# Side-chain replacements in a minibinder for YaaA

The target is the S4 domain-containing protein YaaA: MKPISIHTDYITLGQFLKLADCISTGGQAKSFLQDTPITVNGEPENRRGKKLIPGDNIRVQGCGEFQIVRE

The starting design is a minibinder of 93 residues: SRRLRRLQRELNRLERILDRIQDLFKRTIIAYEREMRRLRAIGDRRGQRRARAYFGRALNRIQRQYAKPLAEYERVERLFEEQAALEDGLNNQ

Computed backbone of the complex, before any changes:
Amino acid sequence: MKPISIHTDYITLGQFLKLADCISTGGQAKSFLQDTPITVNGEPENRRGKKLIPGDNIRVQGCGEFQIVRE
Amino acid sequence: SRRLRRLQRELNRLERILDRIQDLFKRTIIAYEREMRRLRAIGDRRGQRRARAYFGRALNRIQRQYAKPLAEYERVERLFEEQAALEDGLNNQ
């Protein structure tokens, strides 16, 4: 499980996908979210605006498993 | 329909804005991590504290910049879904 460090109180799922390199720079979060199963703490999620906070676990099919940590 | 097409064009516009702000957020993180690597390599602990504060404020500003178009996106998405449901007749019988 790969840690993703954040310096803000939260990041959104759309921001996370870019940070985790599941979507390239310039890539479109909407199309990725439509085509890719994602869970946050075991629950399916597809909203780009879902807020992720330290301790959240994210699984992205085809990209990996991640945990949000505060630096 | 004409309304669905209008709402879809607005969603497309907001998606581009949100993706651009997301890219800016990532670029800011990359710049922060590069600066922190440099400062650690030379042992500059005061510089590290200053960089954390500076980039933390920059990231918070970007989060504020992201909030309004995100809220608008979510509003327009709800309108699109409501209009699509009406045109499908799924709940109008």
């Amino acid at each position: 499980m790969k840690p993703i460090s954040i310096h803000t109180d939260y990041i959104t799922l759309g921001q996370f996908l870019k940070l985790a390199d599941c979507i390239s720079t310039g890539g479109q979060a909407k199309s990725f979210l439509q085509d890719t199963p994602i869970t946050v703490n075991g629950e399916p999620e597809n909203r780009r605006g879902k807020k992720l906070i330290p301790g959240d676990n994210i699984r992205v099919q085809g990209c990996g498993e991640f945990q949000i940590v505060r630096e | 329909s004409r309304r669905l097409r209008r709402l879809q064009r607005e969603l497309n516009r907001l998606e581009r804005i949100l993706d651009r702000i997301q890219d800016l957020f990532k670029r800011t993180i990359i710049a922060y991590e590069r600066e922190m690597r440099r400062l650690r390599a030379i042992g500059d602990r005061r510089g590290q504290r200053r960089a954390r504060a500076y980039f933390g404020r920059a990231l918070n500003r970007i989060q504020r910049q992201y909030a309004k178009p995100l809220a608008e996106y979510e509003r327009v998405e709800r309108l699109f879904e409501e209009q699509a449901a009406l045109e499908d007749g799924l709940n109008n019988q």

The site on the target combines basic side chains (Lys18, Lys30 and Arg48) with a hydrophobic patch (Ile11 and Leu19) and the polar residues His7, Gln15, Asp21 and Glu71. Helix 1 of the binder supplies most of the contacts, through positions 15 to 40, and helix 2 adds others through positions 59 to 77.

All structures and effects on binding described here come from computation rather than experiment. Each variant is built from and compared with the current lead, the best design up to that point.

## 1. L18E and Y66K

After L18E and Y66K, the binder is predicted to hold the target far more loosely than the starting design does. Binder Leu18 originally rests against target Arg48, and binder Tyr66 against target Thr12. The variant cannot be placed reliably, so its contacts are unknown. One possible cost is stripping water from charged groups where uncharged ones used to pack.

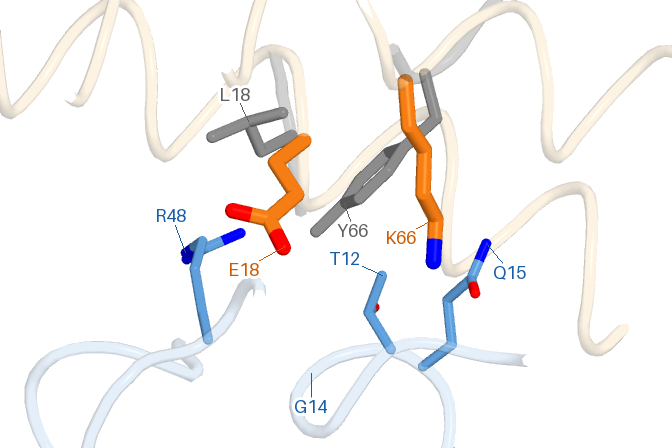
L18E and Y66K overlaid on the lead's pose near target Thr12 and Arg48, with old side chains gray, new ones orange and target residues blue. Here and below, any dashes link polar atoms that lie close in one sampled model; some don't hold up in repeat predictions, and the text doesn't count them.

## 2. Y32W and E74R

Predicted binding by the Y32W and E74R variant trails far behind that of the current lead. Binder Trp32 still meets target His7 but loses the tyrosine's packing and hydrogen bond with target Glu71. Binder Arg74 gains a hydrogen bond to the backbone of target Gly49, while binder Leu70 leaves target Arg48. The missing tyrosine hydroxyl may matter, although either replacement could be responsible.

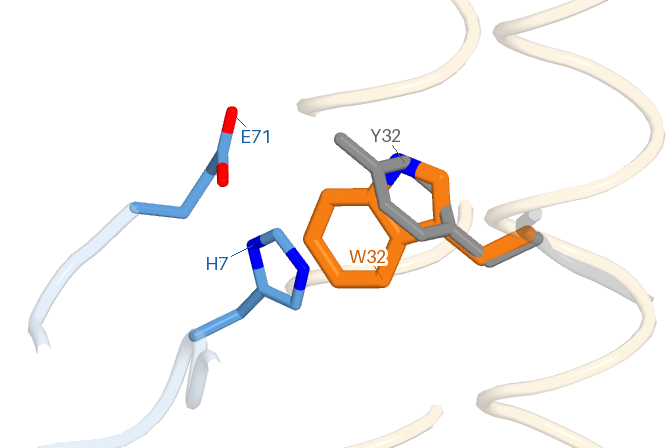
Y32W beside target His7 and Glu71.

## 3. E15D and L18A

Swapping in E15D and L18A is expected to give a much weaker binder. Binder Asp15 stays against target Lys30 and adds a salt bridge to target Arg48, which binder Ala18 still touches. However, binder Gln22 loses its hydrogen bond to the backbone of target Gly14, and binder Leu70 parts from target Arg48. Alanine may be too small to support the surrounding packing.

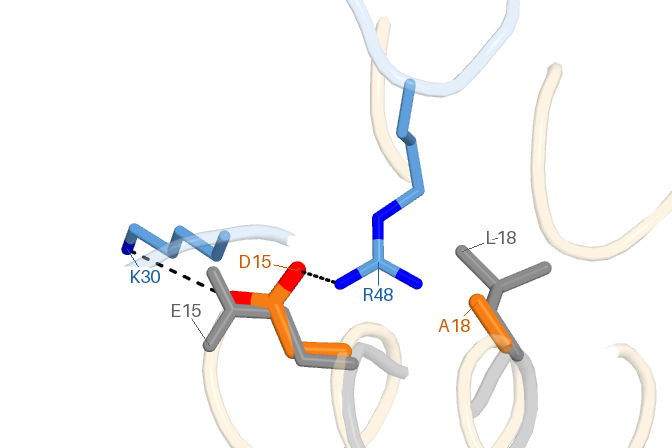
E15D and L18A beside target Lys30 and Arg48.

## 4. E15S and L70V

With E15S and L70V, the modelled grip on the target is looser than the current lead's. Binder Ser15 keeps contact with target Lys30 and hydrogen-bonds to target Arg48, but carries no negative charge. Binder Val70 only grazes target Arg48 and Gly49, where the longer leucine packed. Reduced charge attraction and shorter reach could both contribute.

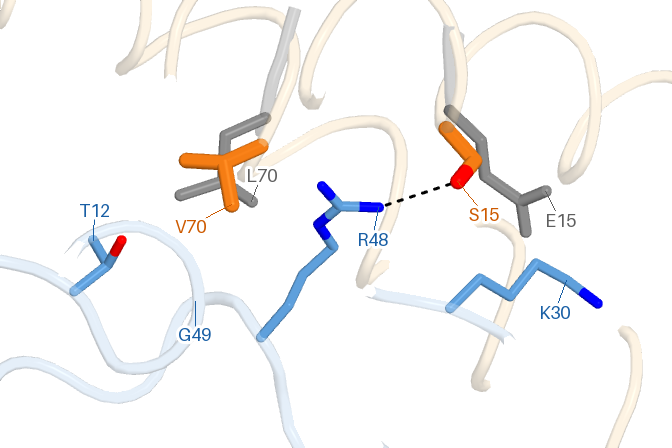
E15S and L70V near target Lys30, Arg48 and Gly49.

## 5. D19I and Q63L

Computed binding by the D19I and Q63L variant falls far short of the current lead's. In the lead, binder Asp19 forms a salt bridge with target Arg48 and hydrogen-bonds to the backbone of target Ala29. Binder Gln63 hydrogen-bonds to target Gln15 and the backbone of target Tyr10. No dependable model of the new complex emerges, but hydrocarbon side chains cannot make these bonds, which probably explains the decline.

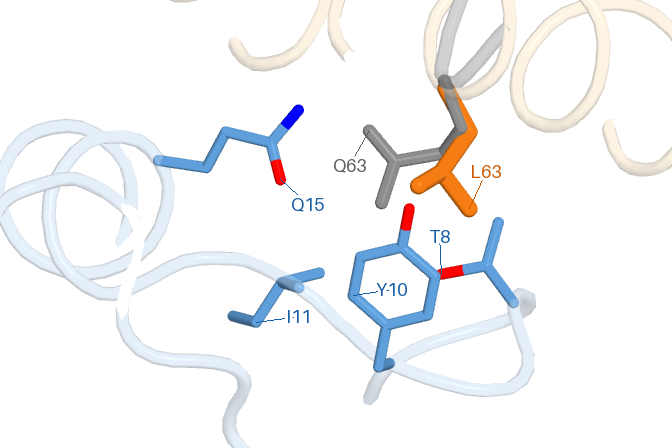
Q63L overlaid on the lead's pose near target Tyr10 and Gln15.

## 6. E15D and D19Y

Introducing E15D and D19Y is predicted to weaken binding greatly. Binder Tyr19 trades the aspartate's bonds for contacts with target Lys18, Ser24, Thr25 and Gly26. Binder Asp15 shifts from target Lys30 to target Gly26 and Gly27, and pairs with target Arg48. Meanwhile, binder Gln22 loses its hydrogen bond to that arginine, and binder Phe25 leaves target Gln15. The bulky ring seems to win new contacts by disturbing more useful ones.

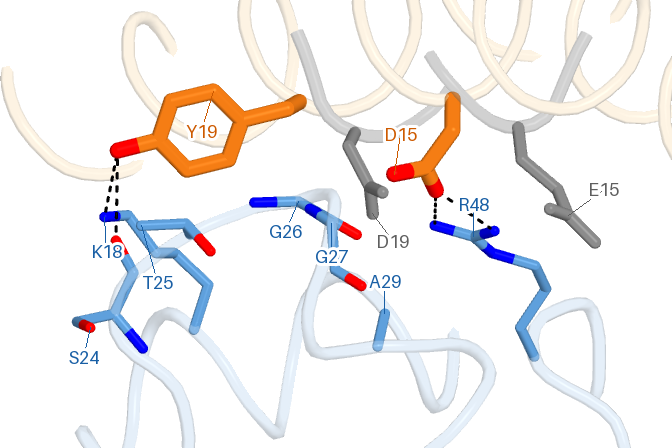
D19Y and E15D among target Lys18, Ser24, Thr25, Gly26 and Arg48.

## 7. K26A and Y32R

After K26A and Y32R, the binder is expected to hold on far less tightly than the current lead. Binder Lys26 lies across target Lys18 and Leu19, hydrogen-bonds to the former's backbone and forms a salt bridge with target Asp21. Alanine retains only the packing against target Lys18. Binder Arg32 gains a hydrogen bond to target His7 but loses target Glu71, despite their opposite charges. Either loss could account for the result.

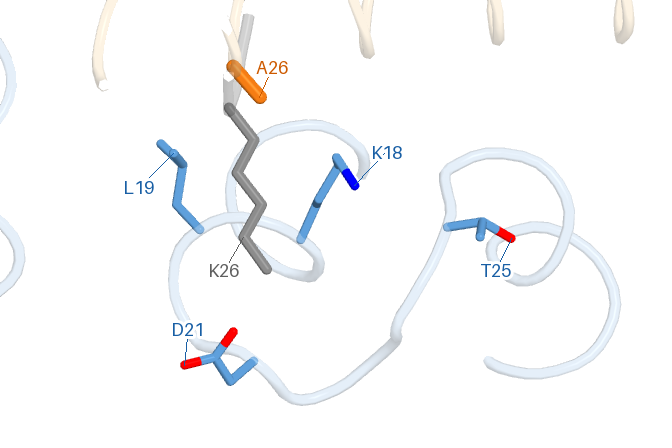
K26A beside target Lys18, Leu19 and Asp21.

## 8. E15D and F25Y

Predicted binding by the E15D and F25Y variant resembles that of the current lead. Binder Asp15 adds a salt bridge to target Arg48 and a hydrogen bond to the backbone of target Lys30. Binder Tyr25 still covers target Ile11 and Leu19 and hydrogen-bonds to target Thr8, but leaves target Gln15. The new polar bonds may merely repay the cost of displacing water. Neither replacement is kept.

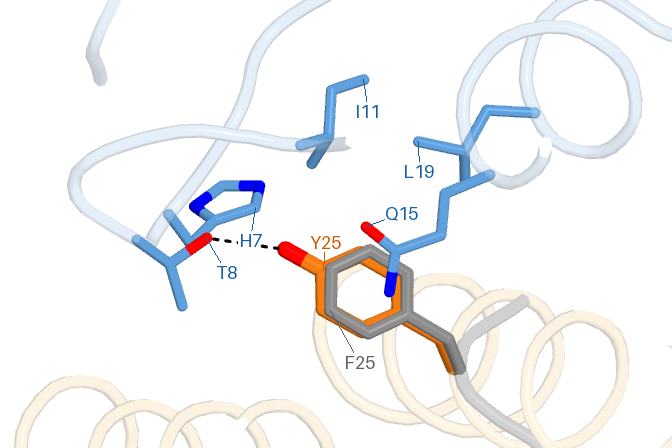
F25Y among target Thr8, Ile11, Gln15 and Leu19.

## 9. D23L and L59K

Swapping in D23L and L59K leaves a much weaker binder, by prediction. In the lead, binder Asp23 pairs with target Lys18 and hydrogen-bonds to the backbone of target Gly26, while binder Leu59 leans on target His7. How the variant sits is uncertain. Removing an acid and adding a base plausibly makes it a poorer match for this basic site.

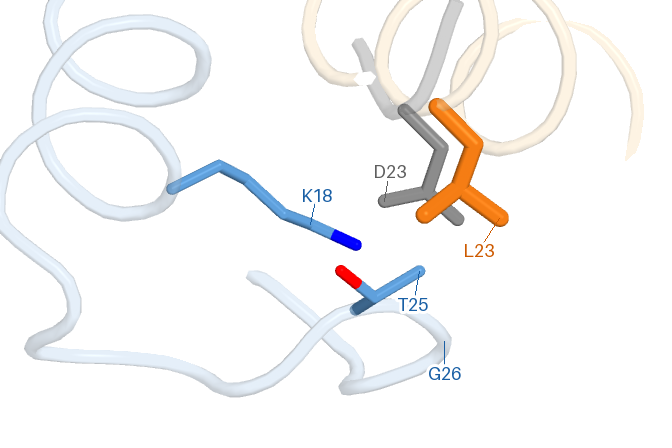
D23L overlaid on the lead's pose near target Lys18, Thr25 and Gly26.

## 10. Q22I and D23H

With Q22I and D23H, the computed hold on the target is far looser than the current lead's. Binder Ile22 touches target Gln15 and Lys18 but lacks glutamine's hydrogen bonds to target Gly14 and Arg48. Binder His23 gives up the salt bridge to target Lys18 and only brushes target Thr25. Target Arg48 also switches partners, from binder Asp19 to binder Glu15. Disruption of this polar network is the likely cause.

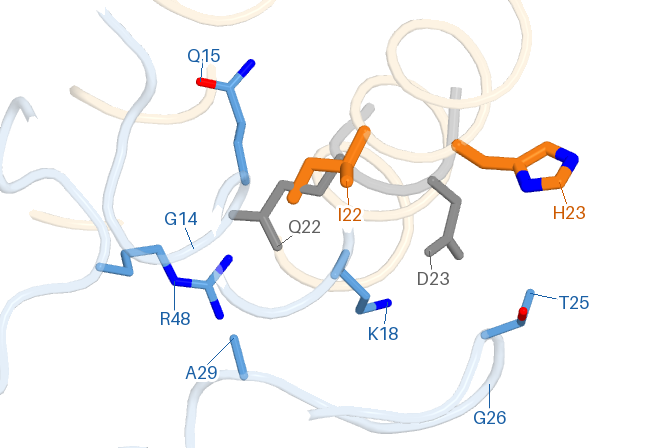
Q22I and D23H near target Gly14, Gln15, Lys18, Thr25 and Arg48.

## 11. Q22E and Y66V

Predicted binding by the Q22E and Y66V variant far surpasses that of the current lead. Binder Glu22, similar in shape to glutamine, still fits against target Gly14 and Gln15, and its charge now brings salt bridges to target Lys18 and Arg48. Binder Asp19 also gains a salt bridge and a backbone hydrogen bond with target Lys18.

Binder Val66 makes no lasting contact where tyrosine met target Thr12, and binder Leu70 leaves target Arg48. The contacts suggest that an acid between the target's bases is favorable, although the replacements are not tested separately. Both are carried forward in the new lead.

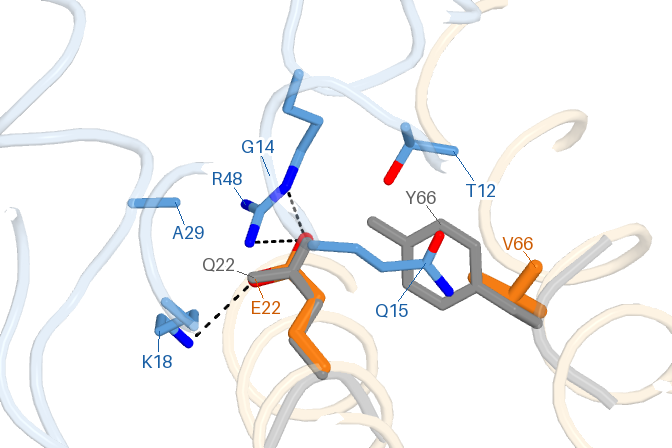
Q22E and Y66V near target Thr12, Gly14, Gln15, Lys18 and Arg48.

## 12. E15L and F25V

Introducing E15L and F25V is expected to make the binder much weaker. In the current lead, binder Glu15 lies against target Lys30, and binder Phe25 covers target Thr8, Ile11 and Gln15. The variant has no trustworthy bound structure. Valine is probably too small to stand in for the ring, and leucine removes a negative charge beside a lysine.

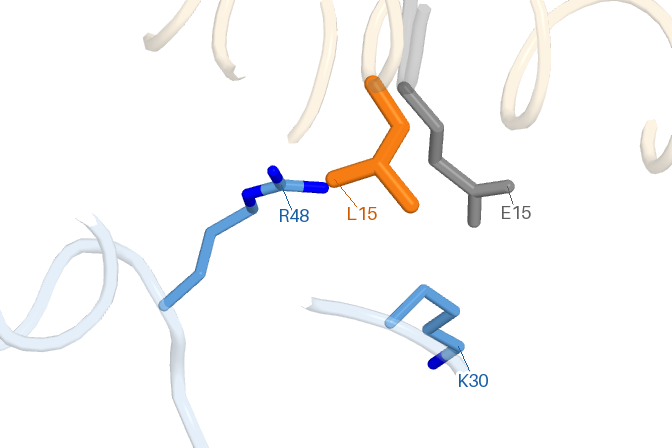
E15L overlaid on the lead's pose near target Lys30 and Arg48.

## 13. I21L and I29T

After I21L and I29T, the binder is predicted to hold the target more tightly than the current lead does. Binder position 21 has no persistent target contact before or after. Binder Thr29 keeps isoleucine's contact with target Leu19 but loses that with target His7. These contacts do not explain the gain. The variant becomes the lead, with both replacements retained.

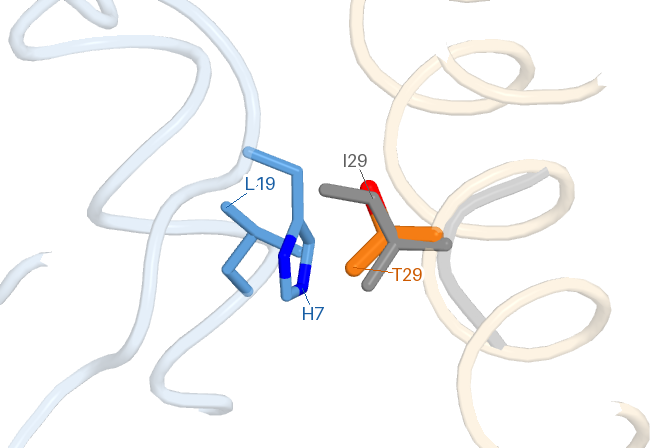
I29T beside target His7 and Leu19.

## 14. E22S and F25D

Modelled binding by the E22S and F25D variant lags far behind the current lead's. Binder Ser22 still touches target Gln15 and Lys18, but the salt bridges to target Lys18 and Arg48 disappear, as does that between binder Asp19 and target Lys18. Binder Asp25 scarcely reaches target Gln15 and Leu19 and abandons target Thr8 and Ile11. The variant appears to sacrifice charge pairing and hydrophobic packing together.

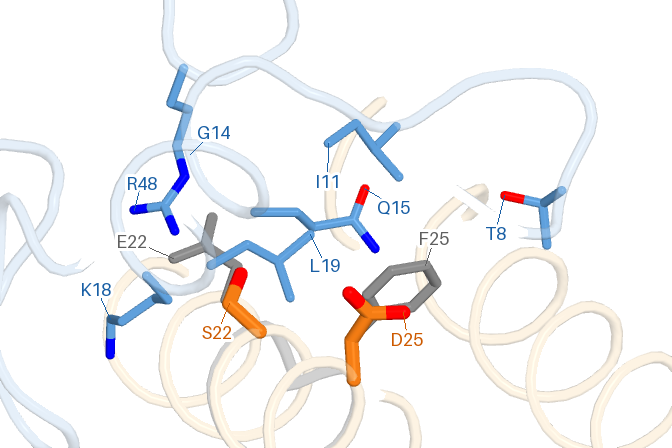
E22S and F25D near target Ile11, Gln15, Lys18, Leu19 and Arg48.

## 15. E15D and F25Y

Swapping E15D and F25Y into the current lead is predicted to leave an about equally good binder, as in variant 8. Binder Tyr25 preserves the ring's packing and hydrogen-bonds to target Thr8. Binder Asp15 gains hydrogen bonds with target Lys30 and Arg48 and a salt bridge to the latter. Binder Glu77, however, loses its salt bridge to target Lys30, so gains and losses may cancel. The lead is unchanged.

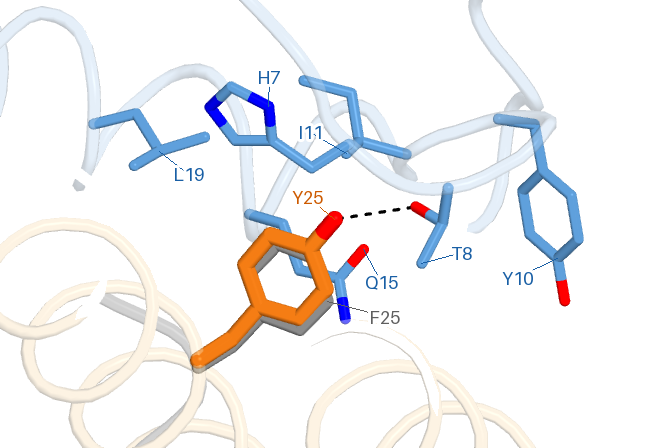
F25Y near target Thr8, Ile11, Gln15 and Leu19.

## 16. F25Y and E81R

After F25Y and E81R, the binder is expected to hold on about as tightly as the current lead. Binder Tyr25 again keeps the ring's contacts and bonds to target Thr8, while binder position 81 has no stable target contact with either side chain. The extra hydroxyl seems to be tolerated without clear benefit, and neither replacement is kept.

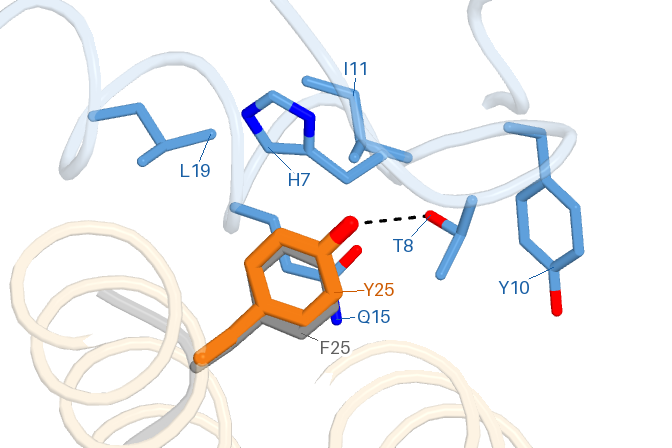
F25Y with target Thr8, Ile11, Gln15 and Leu19.

## The final design and what the target favors

The best design overall is variant 13: SRRLRRLQRELNRLERILDRLEDLFKRTTIAYEREMRRLRAIGDRRGQRRARAYFGRALNRIQRQVAKPLAEYERVERLFEEQAALEDGLNNQ

It carries I21L, Q22E, I29T and Y66V. Its interface is modelled with confidence, and its predicted binding is far stronger than that of the starting design.

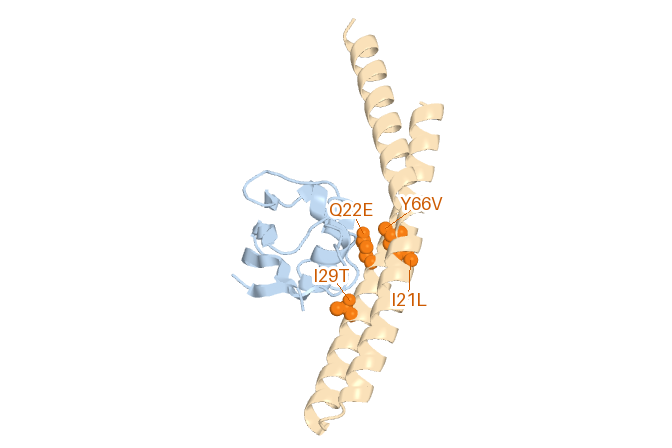
The final complex, with the target pale blue, the binder pale orange and the side chains of I21L, Q22E, I29T and Y66V as orange spheres.

The predictions favor an acidic cluster on binder helix 1. Binder Asp19 and Glu22 each pair with target Lys18 and Arg48, and binder Asp23 joins them at the lysine. Binder position 25 suits an aromatic ring, either phenylalanine or tyrosine, over target Ile11 and Leu19. Around this center, the favored designs retain binder Lys26 for target Asp21, binder Tyr32 for target His7 and Glu71, and binder Gln63 for target Tyr10 and Gln15. They also keep leucines at binder positions 18 and 70.

There is more freedom at binder position 15, which accepts either acid, and at positions 29 and 66, which accept the smaller threonine and valine. Because the replacements come in pairs, these preferences remain inferences. The predictions argue against removing the central acids, shrinking the ring at position 25, or putting hydrocarbon where a side chain makes polar bonds to the target. They also show that an added hydrogen bond need not improve computed binding, so each new contact should be weighed against those it displaces.